Nanobody variants against the protease Prp

The starting design is a 121-residue nanobody that sits against helices and neighbouring strands of the ribosomal processing cysteine protease Prp. All structures and binding outcomes here are computed, not measured.

Target sequence: MIQVKLTKEKNKTTITARGHAQYSVKGSDIVCASFSTLLTHTVNNCTDVAVKDERGLFTAKFEDVNSIGNQTMLKAFENTVNQLAEQYGKYITVEEVSL

Starting nanobody: EVQLVESGGGVVQPGGSLRLSCAASGFRFLISIMSWVRQAPGKGPEWVSSIYLFTDAARYADSVKGRFTISRDNSKNTLYLQMNSLRPEDTALYYCARDKGFPGGGLYDYSSQGTLVTVSS

A model of the two together, with the target as the first chain:
Amino acid sequence: MIQVKLTKEKNKTTITARGHAQYSVKGSDIVCASFSTLLTHTVNNCTDVAVKDERGLFTAKFEDVNSIGNQTMLKAFENTVNQLAEQYGKYITVEEVSL
Amino acid sequence: EVQLVESGGGVVQPGGSLRLSCAASGFRFLISIMSWVRQAPGKGPEWVSSIYLFTDAARYADSVKGRFTISRDNSKNTLYLQMNSLRPEDTALYYCARDKGFPGGGLYDYSSQGTLVTVSS
Repeated sequence: MIQVKLTKEKNKTTITARGHAQYSVKGSDIVCASFSTLLTHTVNNCTDVAVKDERGLFTAKFEDVNSIGNQTMLKAFENTVNQLAEQYGKYITVEEVSL
Repeated sequence: EVQLVESGGGVVQPGGSLRLSCAASGFRFLISIMSWVRQAPGKGPEWVSSIYLFTDAARYADSVKGRFTISRDNSKNTLYLQMNSLRPEDTALYYCARDKGFPGGGLYDYSSQGTLVTVSS
């Protein structure tokens, strides 16, 4: 199961993700590929994004939350990952937190 | 500048093993989906394996499944392919690539020059 957390703060948005994909399990392969592409697409089309991987926990910090381009990409990510979690709730979950 | 530099190719007998490495620079390796591709003499490119952002998530062509293992070390920006139980039909130029699309779809925006693997007695 992939666990996604969106944390919105006044001056930054953070996406964290962790989990295991089991490619022998139907649906898990689709979710892993879809989420990886969605995350890669979002990060690579935004400015001022710091990424790290600490023991299987991916973190992406978006420091330029007032950029129209970043706002658009982050809104699209949020909408799409929630749709993915709605369809594939066995394999991916999303938690949204506003601070 | 994006650079992908592979190493570890050579000549090996059937049943032998080789480990290929691909050192990446000039892009955020951590957030990239990476692949190994091979091209046998006189043939078109053949997708071998891809690894997603999570280290346990990998896909393999049926022809190499159970014999090859893709892995990545994000702290060294390096992609690996462990090739075991090598067969003469594995003889090919092997290169690493950064996926632009879905793994196995053939959409790569950067690729390395390639390292030759020859499996013969």

Numbering is sequential along each chain and follows no antibody scheme. Along the target's helices, binder I31 contacts L39, T40 and V43, while binder I33, Y52 and L53 gather around S36 and binder A57 meets C32. Binder F54 rests on target A17 and F35, and binder L30 on the target's strands. Binder R28, D56 and N74 hydrogen-bond to target N44, H20 and D53, respectively. Each candidate is made from the best design so far, called the parent.

Problem: Relative to the parent, is the I31→Q candidate predicted to bind more tightly or more loosely?

Solution: More loosely. Binder I31 lies against target L39, T40 and V43, with its backbone hydrogen-bonded to T40. The candidate has no reliable pose, but a polar amide plausibly suits this largely nonpolar patch less well. I31 stays.

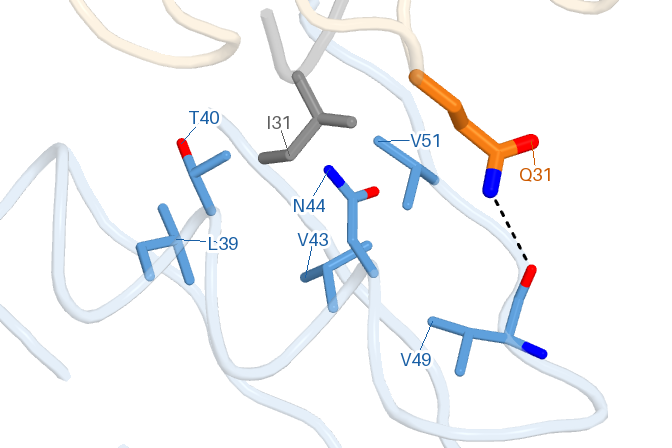
I31→Q near target L39, T40 and V43, with the old side chain gray, the new one orange and target residues blue. Throughout, dashed lines are the polar contacts of just the one model drawn; the text counts only contacts that most of the models share.

Problem: Weaker or stronger in prediction: the binder with Y52→E and L53→F?

Solution: Weaker. Binder Y52 covers target A33 and S36, and binder L53 meets S36 and L39. Glutamate puts a charge where a ring was, and phenylalanine needs more room than leucine. Either might hurt, but their placement is uncertain, and neither is kept.

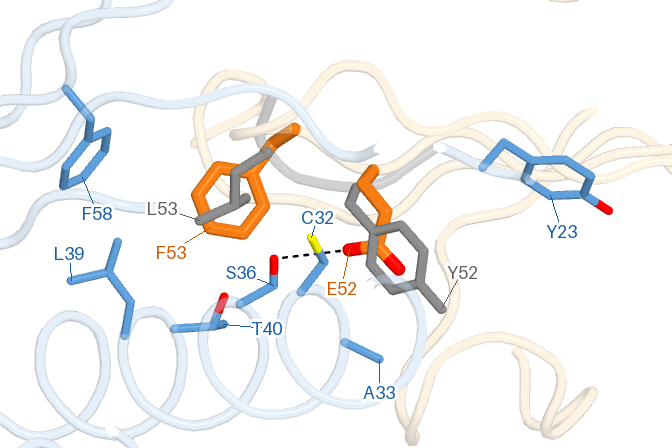
Y52→E and L53→F near target A33, S36 and L39.

Problem: How do R28→N and L30→A affect modelled binding strength?

Solution: It decreases. Binder R28 hydrogen-bonds to target N44 and the backbone of V49, while binder L30 lies across target V51, K52 and F58. The shorter replacements may fail to reach these partners, though there is no dependable structure to show it. The parent stands.

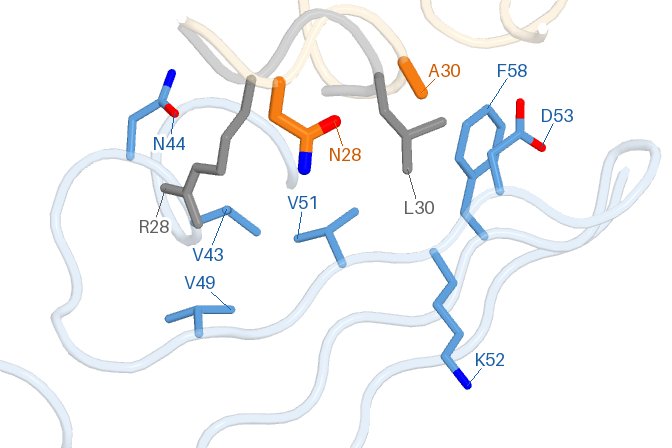
R28→N and L30→A near target N44, V49, V51, K52 and F58.

Problem: Does L53→T give the target a stronger predicted partner than the parent?

Solution: No, a weaker one. Binder L53 touches target S36 and L39. Threonine cannot be placed with confidence, but being shorter and more polar, it probably offers L39 less nonpolar surface. The starting design remains the parent.

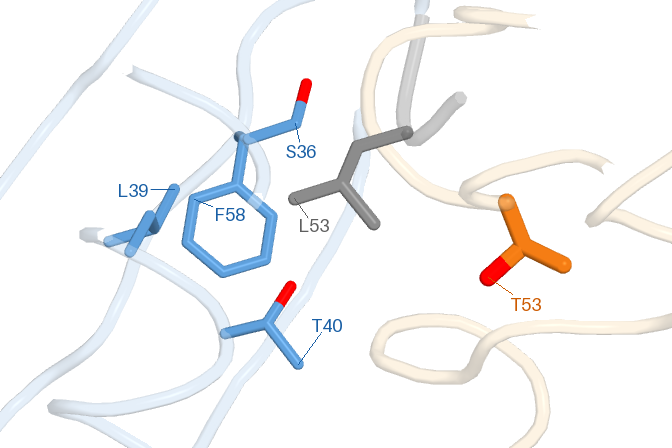
L53→T near target S36, L39, T40 and F58.

Problem: Is the target expected to be bound less tightly after A58→W?

Solution: No, about equally tightly. Binder A58 has no lasting contact, and tryptophan only grazes target S28 and A33. Binder T55 gains contact with target C32, but binder I31 loses target L39 and its backbone bond to T40, and binder L53 leaves S36. These changes may offset one another, and A58 stays.

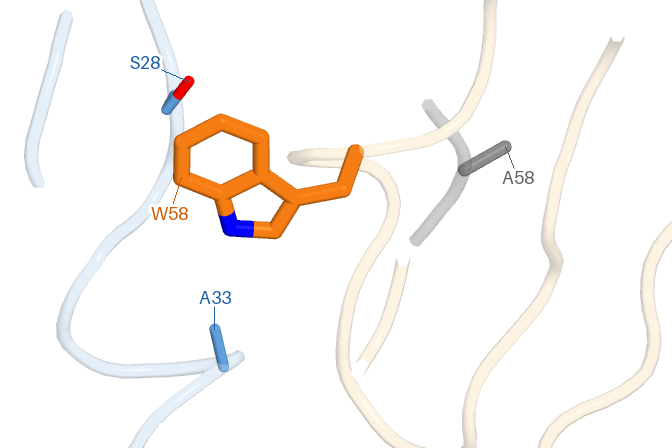
A58→W near target S28 and A33, with the old binder laid onto the new pose.

Problem: Is the candidate with F54→I and F102→Y modelled as a tighter or a looser binder than the parent?

Solution: Tighter. The pose shifts, and binder position 54 exchanges target A17 and F35 for L39 and F58, hydrophobic neighbours that plausibly suit isoleucine. Binder Y102 brushes target A33 and T37, where phenylalanine brushed only T37.

Binder I31 leaves target L39 for N44 and V51, and its backbone hydrogen bond moves from T40 to N44, which loses its bond to binder R28. Neither mutation can be credited alone, and both enter the new parent.

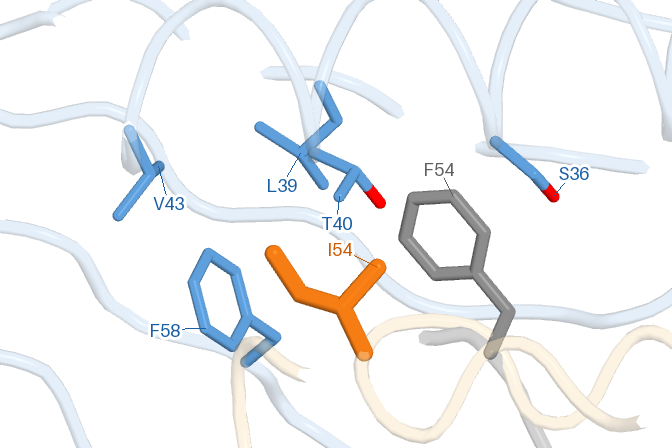
F54→I near target S36, L39, V43 and F58, with the old binder laid onto the new pose.

Problem: Weaker or stronger, as computed: the binder with R59→F?

Solution: Stronger. Binder R59 has no consistent partner, whereas phenylalanine settles against target A33. Covering that alanine's methyl group with a nonpolar ring is a likely source of the gain. F59 is carried forward.

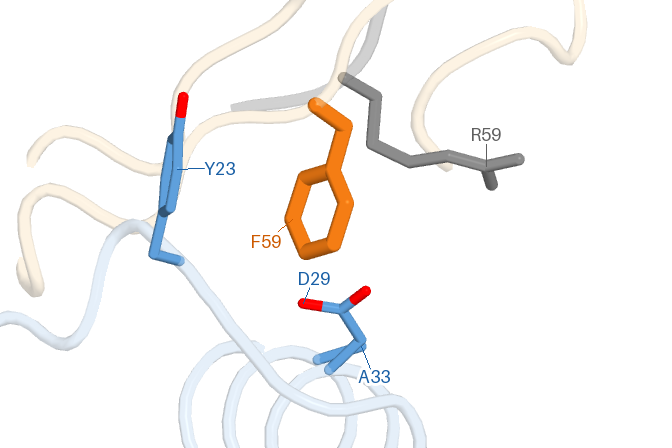
R59→F near target Y23, D29 and A33.

Problem: What do L30→M and T55→V do to predicted binding strength?

Solution: It falls sharply. Methionine at binder position 30 keeps target V51, K52 and D53 but loses F58. Valine at binder position 55 still meets target F35 and S36, but lacks threonine's hydroxyl, and the hydrogen bond to S36 disappears. Binder I31 also loses its packing against target N44. Any of these losses could contribute, and the parent is retained.

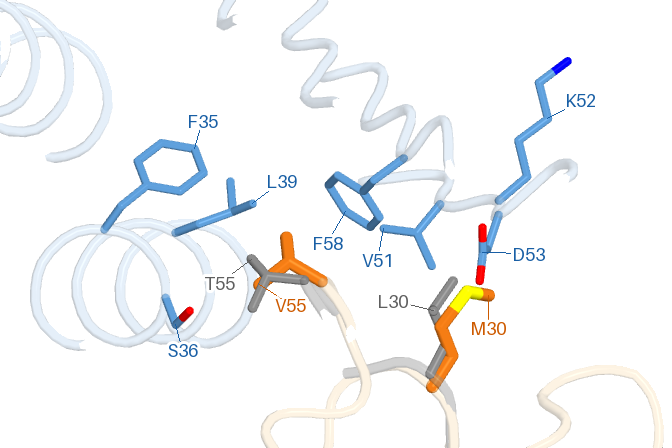
L30→M and T55→V near target F35, S36, V51 and F58.

Problem: Do Y52→L and I54→Y make a stronger modelled partner for the target?

Solution: No, a far weaker one. In this parent, binder Y52 touches target S36 and hydrogen-bonds to T37, while binder I54 nestles among target L39, V43 and F58. Leucine's side chain cannot hydrogen-bond, and tyrosine may crowd the hydrophobic patch. Without a trustworthy pose, both explanations are tentative. Neither mutation is kept.

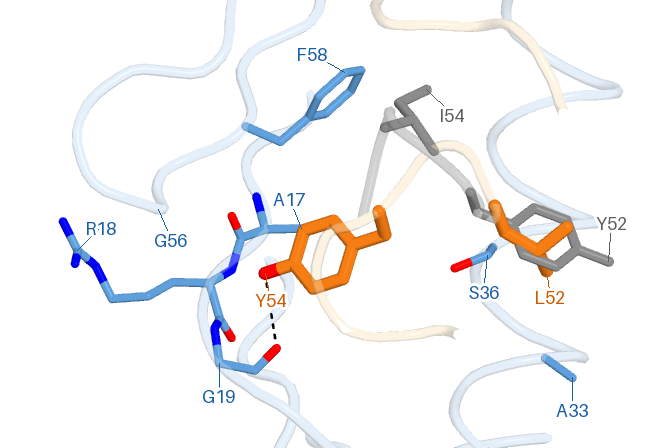
Y52→L and I54→Y near target A17, A33, S36 and F58.

Problem: Is the target predicted to be held less tightly after L53→P and Y102→F?

Solution: No, more tightly. Binder L53 has no stable contact in this parent, whereas the backbone of P53 hydrogen-bonds to target S36. Binder position 102 rests on target T37 with either ring.

Binder I31 gives up target N44 and gains F58, binder Y52 gains target A33, and binder T55 bonds to the backbone of target C32, while binder L30 loses target D53. Proline may hold the loop in a favorable shape, though its effect is not isolated. This candidate becomes the parent.

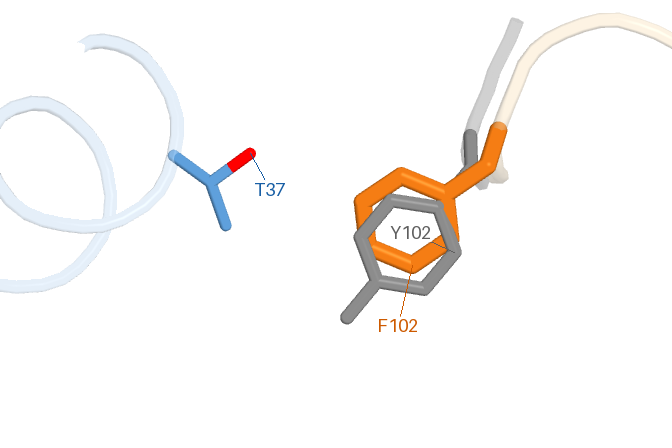
Y102→F beside target T37.

Problem: Compared with the parent, is predicted binding tighter or looser with L30→D and T55→N?

Solution: Much looser. Binder T55 fits against target I2 and C32 and hydrogen-bonds to S36 and the C32 backbone, while its own backbone pairs with that of target A21. Asparagine may not fit this arrangement, and aspartate brings a charge to where binder L30 meets target V51, K52 and F58. The candidate's pose is unresolved, so the cause is uncertain. The parent stands.

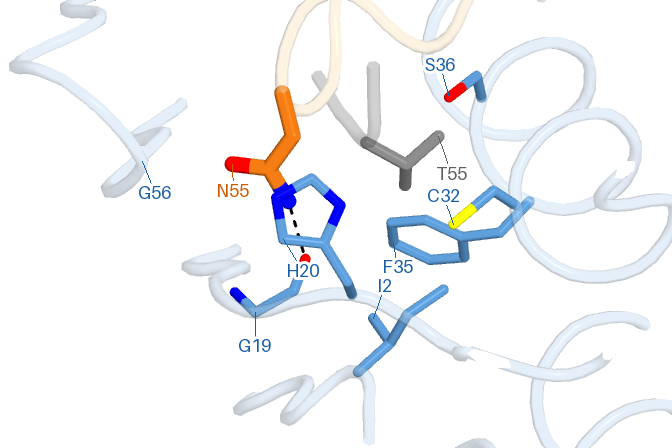
T55→N near target I2, H20, C32 and S36.

Problem: Weaker or stronger in the model: the binder with F59→W?

Solution: Neither; it is about the same. Binder F59 lies against target D29 and A33, while tryptophan only skims target I30 and A33. The larger ring seems tolerated without adding anything, so F59 stays.

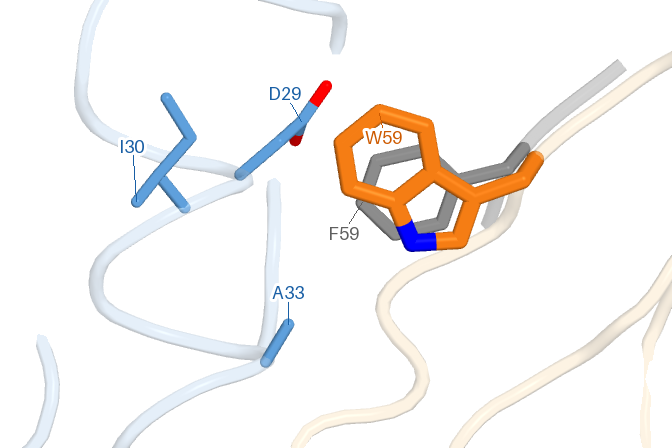
F59→W near target D29, I30 and A33.

Problem: What is the impact of I54→Y alone on computed binding strength?

Solution: It decreases greatly. Tyrosine keeps isoleucine's contacts with target F35, L39 and F58, adds A17 and R18, and hydrogen-bonds to the backbones of R18 and G19. Binder L30 also gains target D53, and binder I31 gains target L39 and V43.

However, binder Y52 loses target A33, binder F102 loses target T37, and binder N74 loses its bond to target D53. The contacts do not readily explain so large a drop, though accommodating the ring may disturb the wider fit. I54 stays.

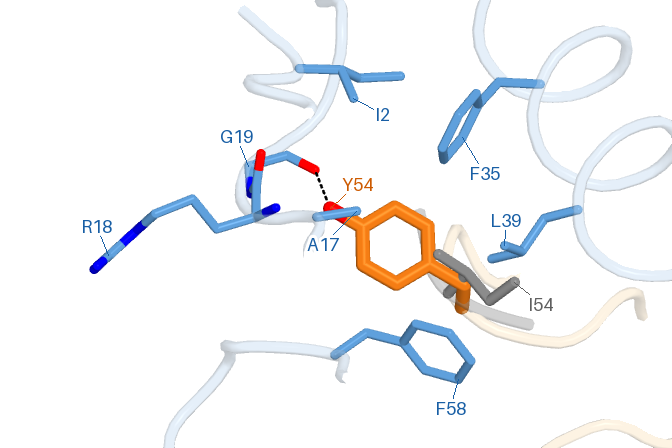
I54→Y near target A17, R18, G19, F35, L39 and F58.

Problem: Are A57→G and F102→L expected to give the target a stronger partner?

Solution: No, a weaker one. Binder A57 sits against target C32 and A33, whereas glycine scarcely reaches C32. Leucine at binder position 102 fails to maintain the ring's contact with target T37. Lost packing at either site, or a floppier backbone with glycine, could be responsible. The parent is unchanged.

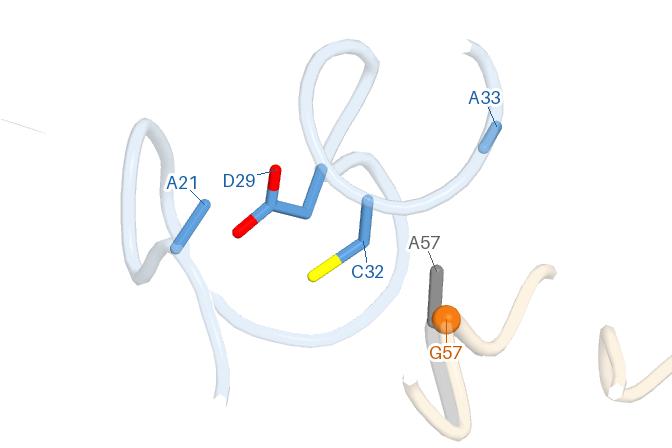
A57→G near target A21, D29, C32 and A33.

Problem: Will the target be bound less tightly in the model after Y52→D?

Solution: Yes, far less tightly. Binder Y52 spreads over target A33 and S36. No reliable pose emerges for aspartate, but it probably leaves that helix surface uncovered, and its charge would be costly to bury. Y52 stays.

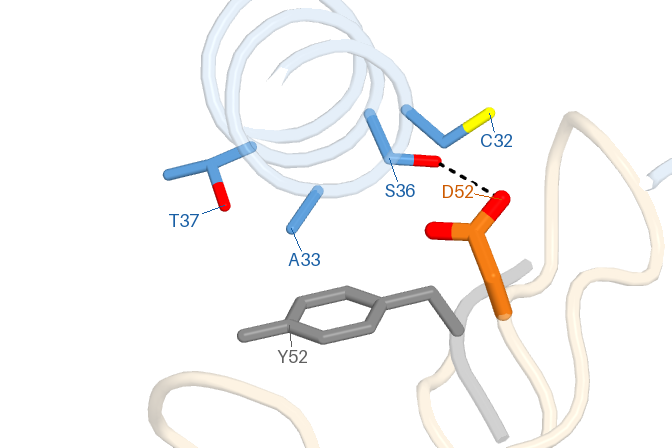
Y52→D near target C32, A33, S36 and T37.

Problem: Is the candidate with I31→T and F59→N a tighter or a looser predicted binder than the parent?

Solution: Looser. Threonine at binder position 31 keeps target F58 but loses V51, and asparagine at binder position 59 gives up target D29 and A33. Binder R28 gains target V51, while binder L30 loses F58. Both mutations trade nonpolar surface for polar groups, which may explain the decline. Neither is kept.

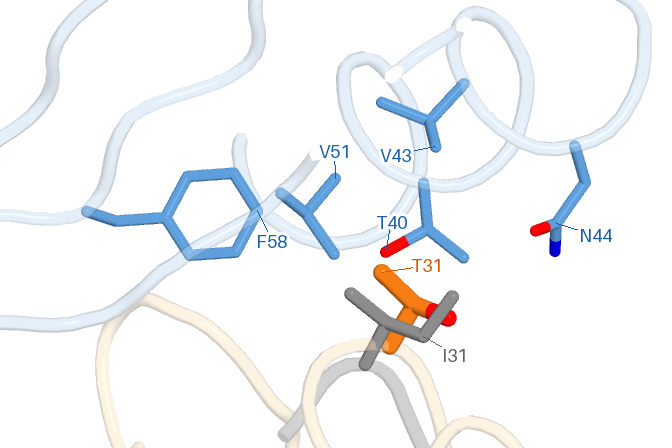
I31→T near target T40, V43, V51 and F58.

The best design overall carries L53→P, F54→I and R59→F, with position 102 back at its original phenylalanine. Its predicted binding is far better than that of the start, and its interface is modelled with moderate confidence.

Final nanobody: EVQLVESGGGVVQPGGSLRLSCAASGFRFLISIMSWVRQAPGKGPEWVSSIYPITDAAFYADSVKGRFTISRDNSKNTLYLQMNSLRPEDTALYYCARDKGFPGGGLYDYSSQGTLVTVSS

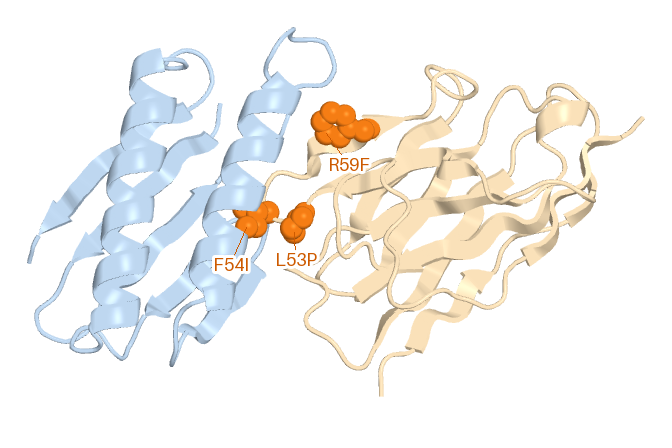
The whole final complex, with the target pale blue, the binder pale orange and the side chains that differ from the start as orange spheres.

The predictions favor a binder that combines nonpolar packing with hydrogen bonds around target C32 and S36. Aliphatic side chains at binder positions 30 and 31 cover target V51 and F58, and a compact isoleucine at 54 fits target F35, L39 and F58. Aromatic rings at binder positions 52, 59 and 102 cover the target helix from D29 to T37, helped by the small binder A57. Binder T55 and the backbone of P53 supply the central hydrogen bonds, while binder N74 bonds to target D53. The preferences at binder positions 30, 55, 57 and 102, and for proline at 53, rest on paired mutations and are less certain.

The predictions disfavor acidic residues at binder position 52, tyrosine at 54 and polar replacements at 31, and tryptophan brings no further gain at 58 or 59. They favor side chains that fit each patch over ones that simply touch more of the target.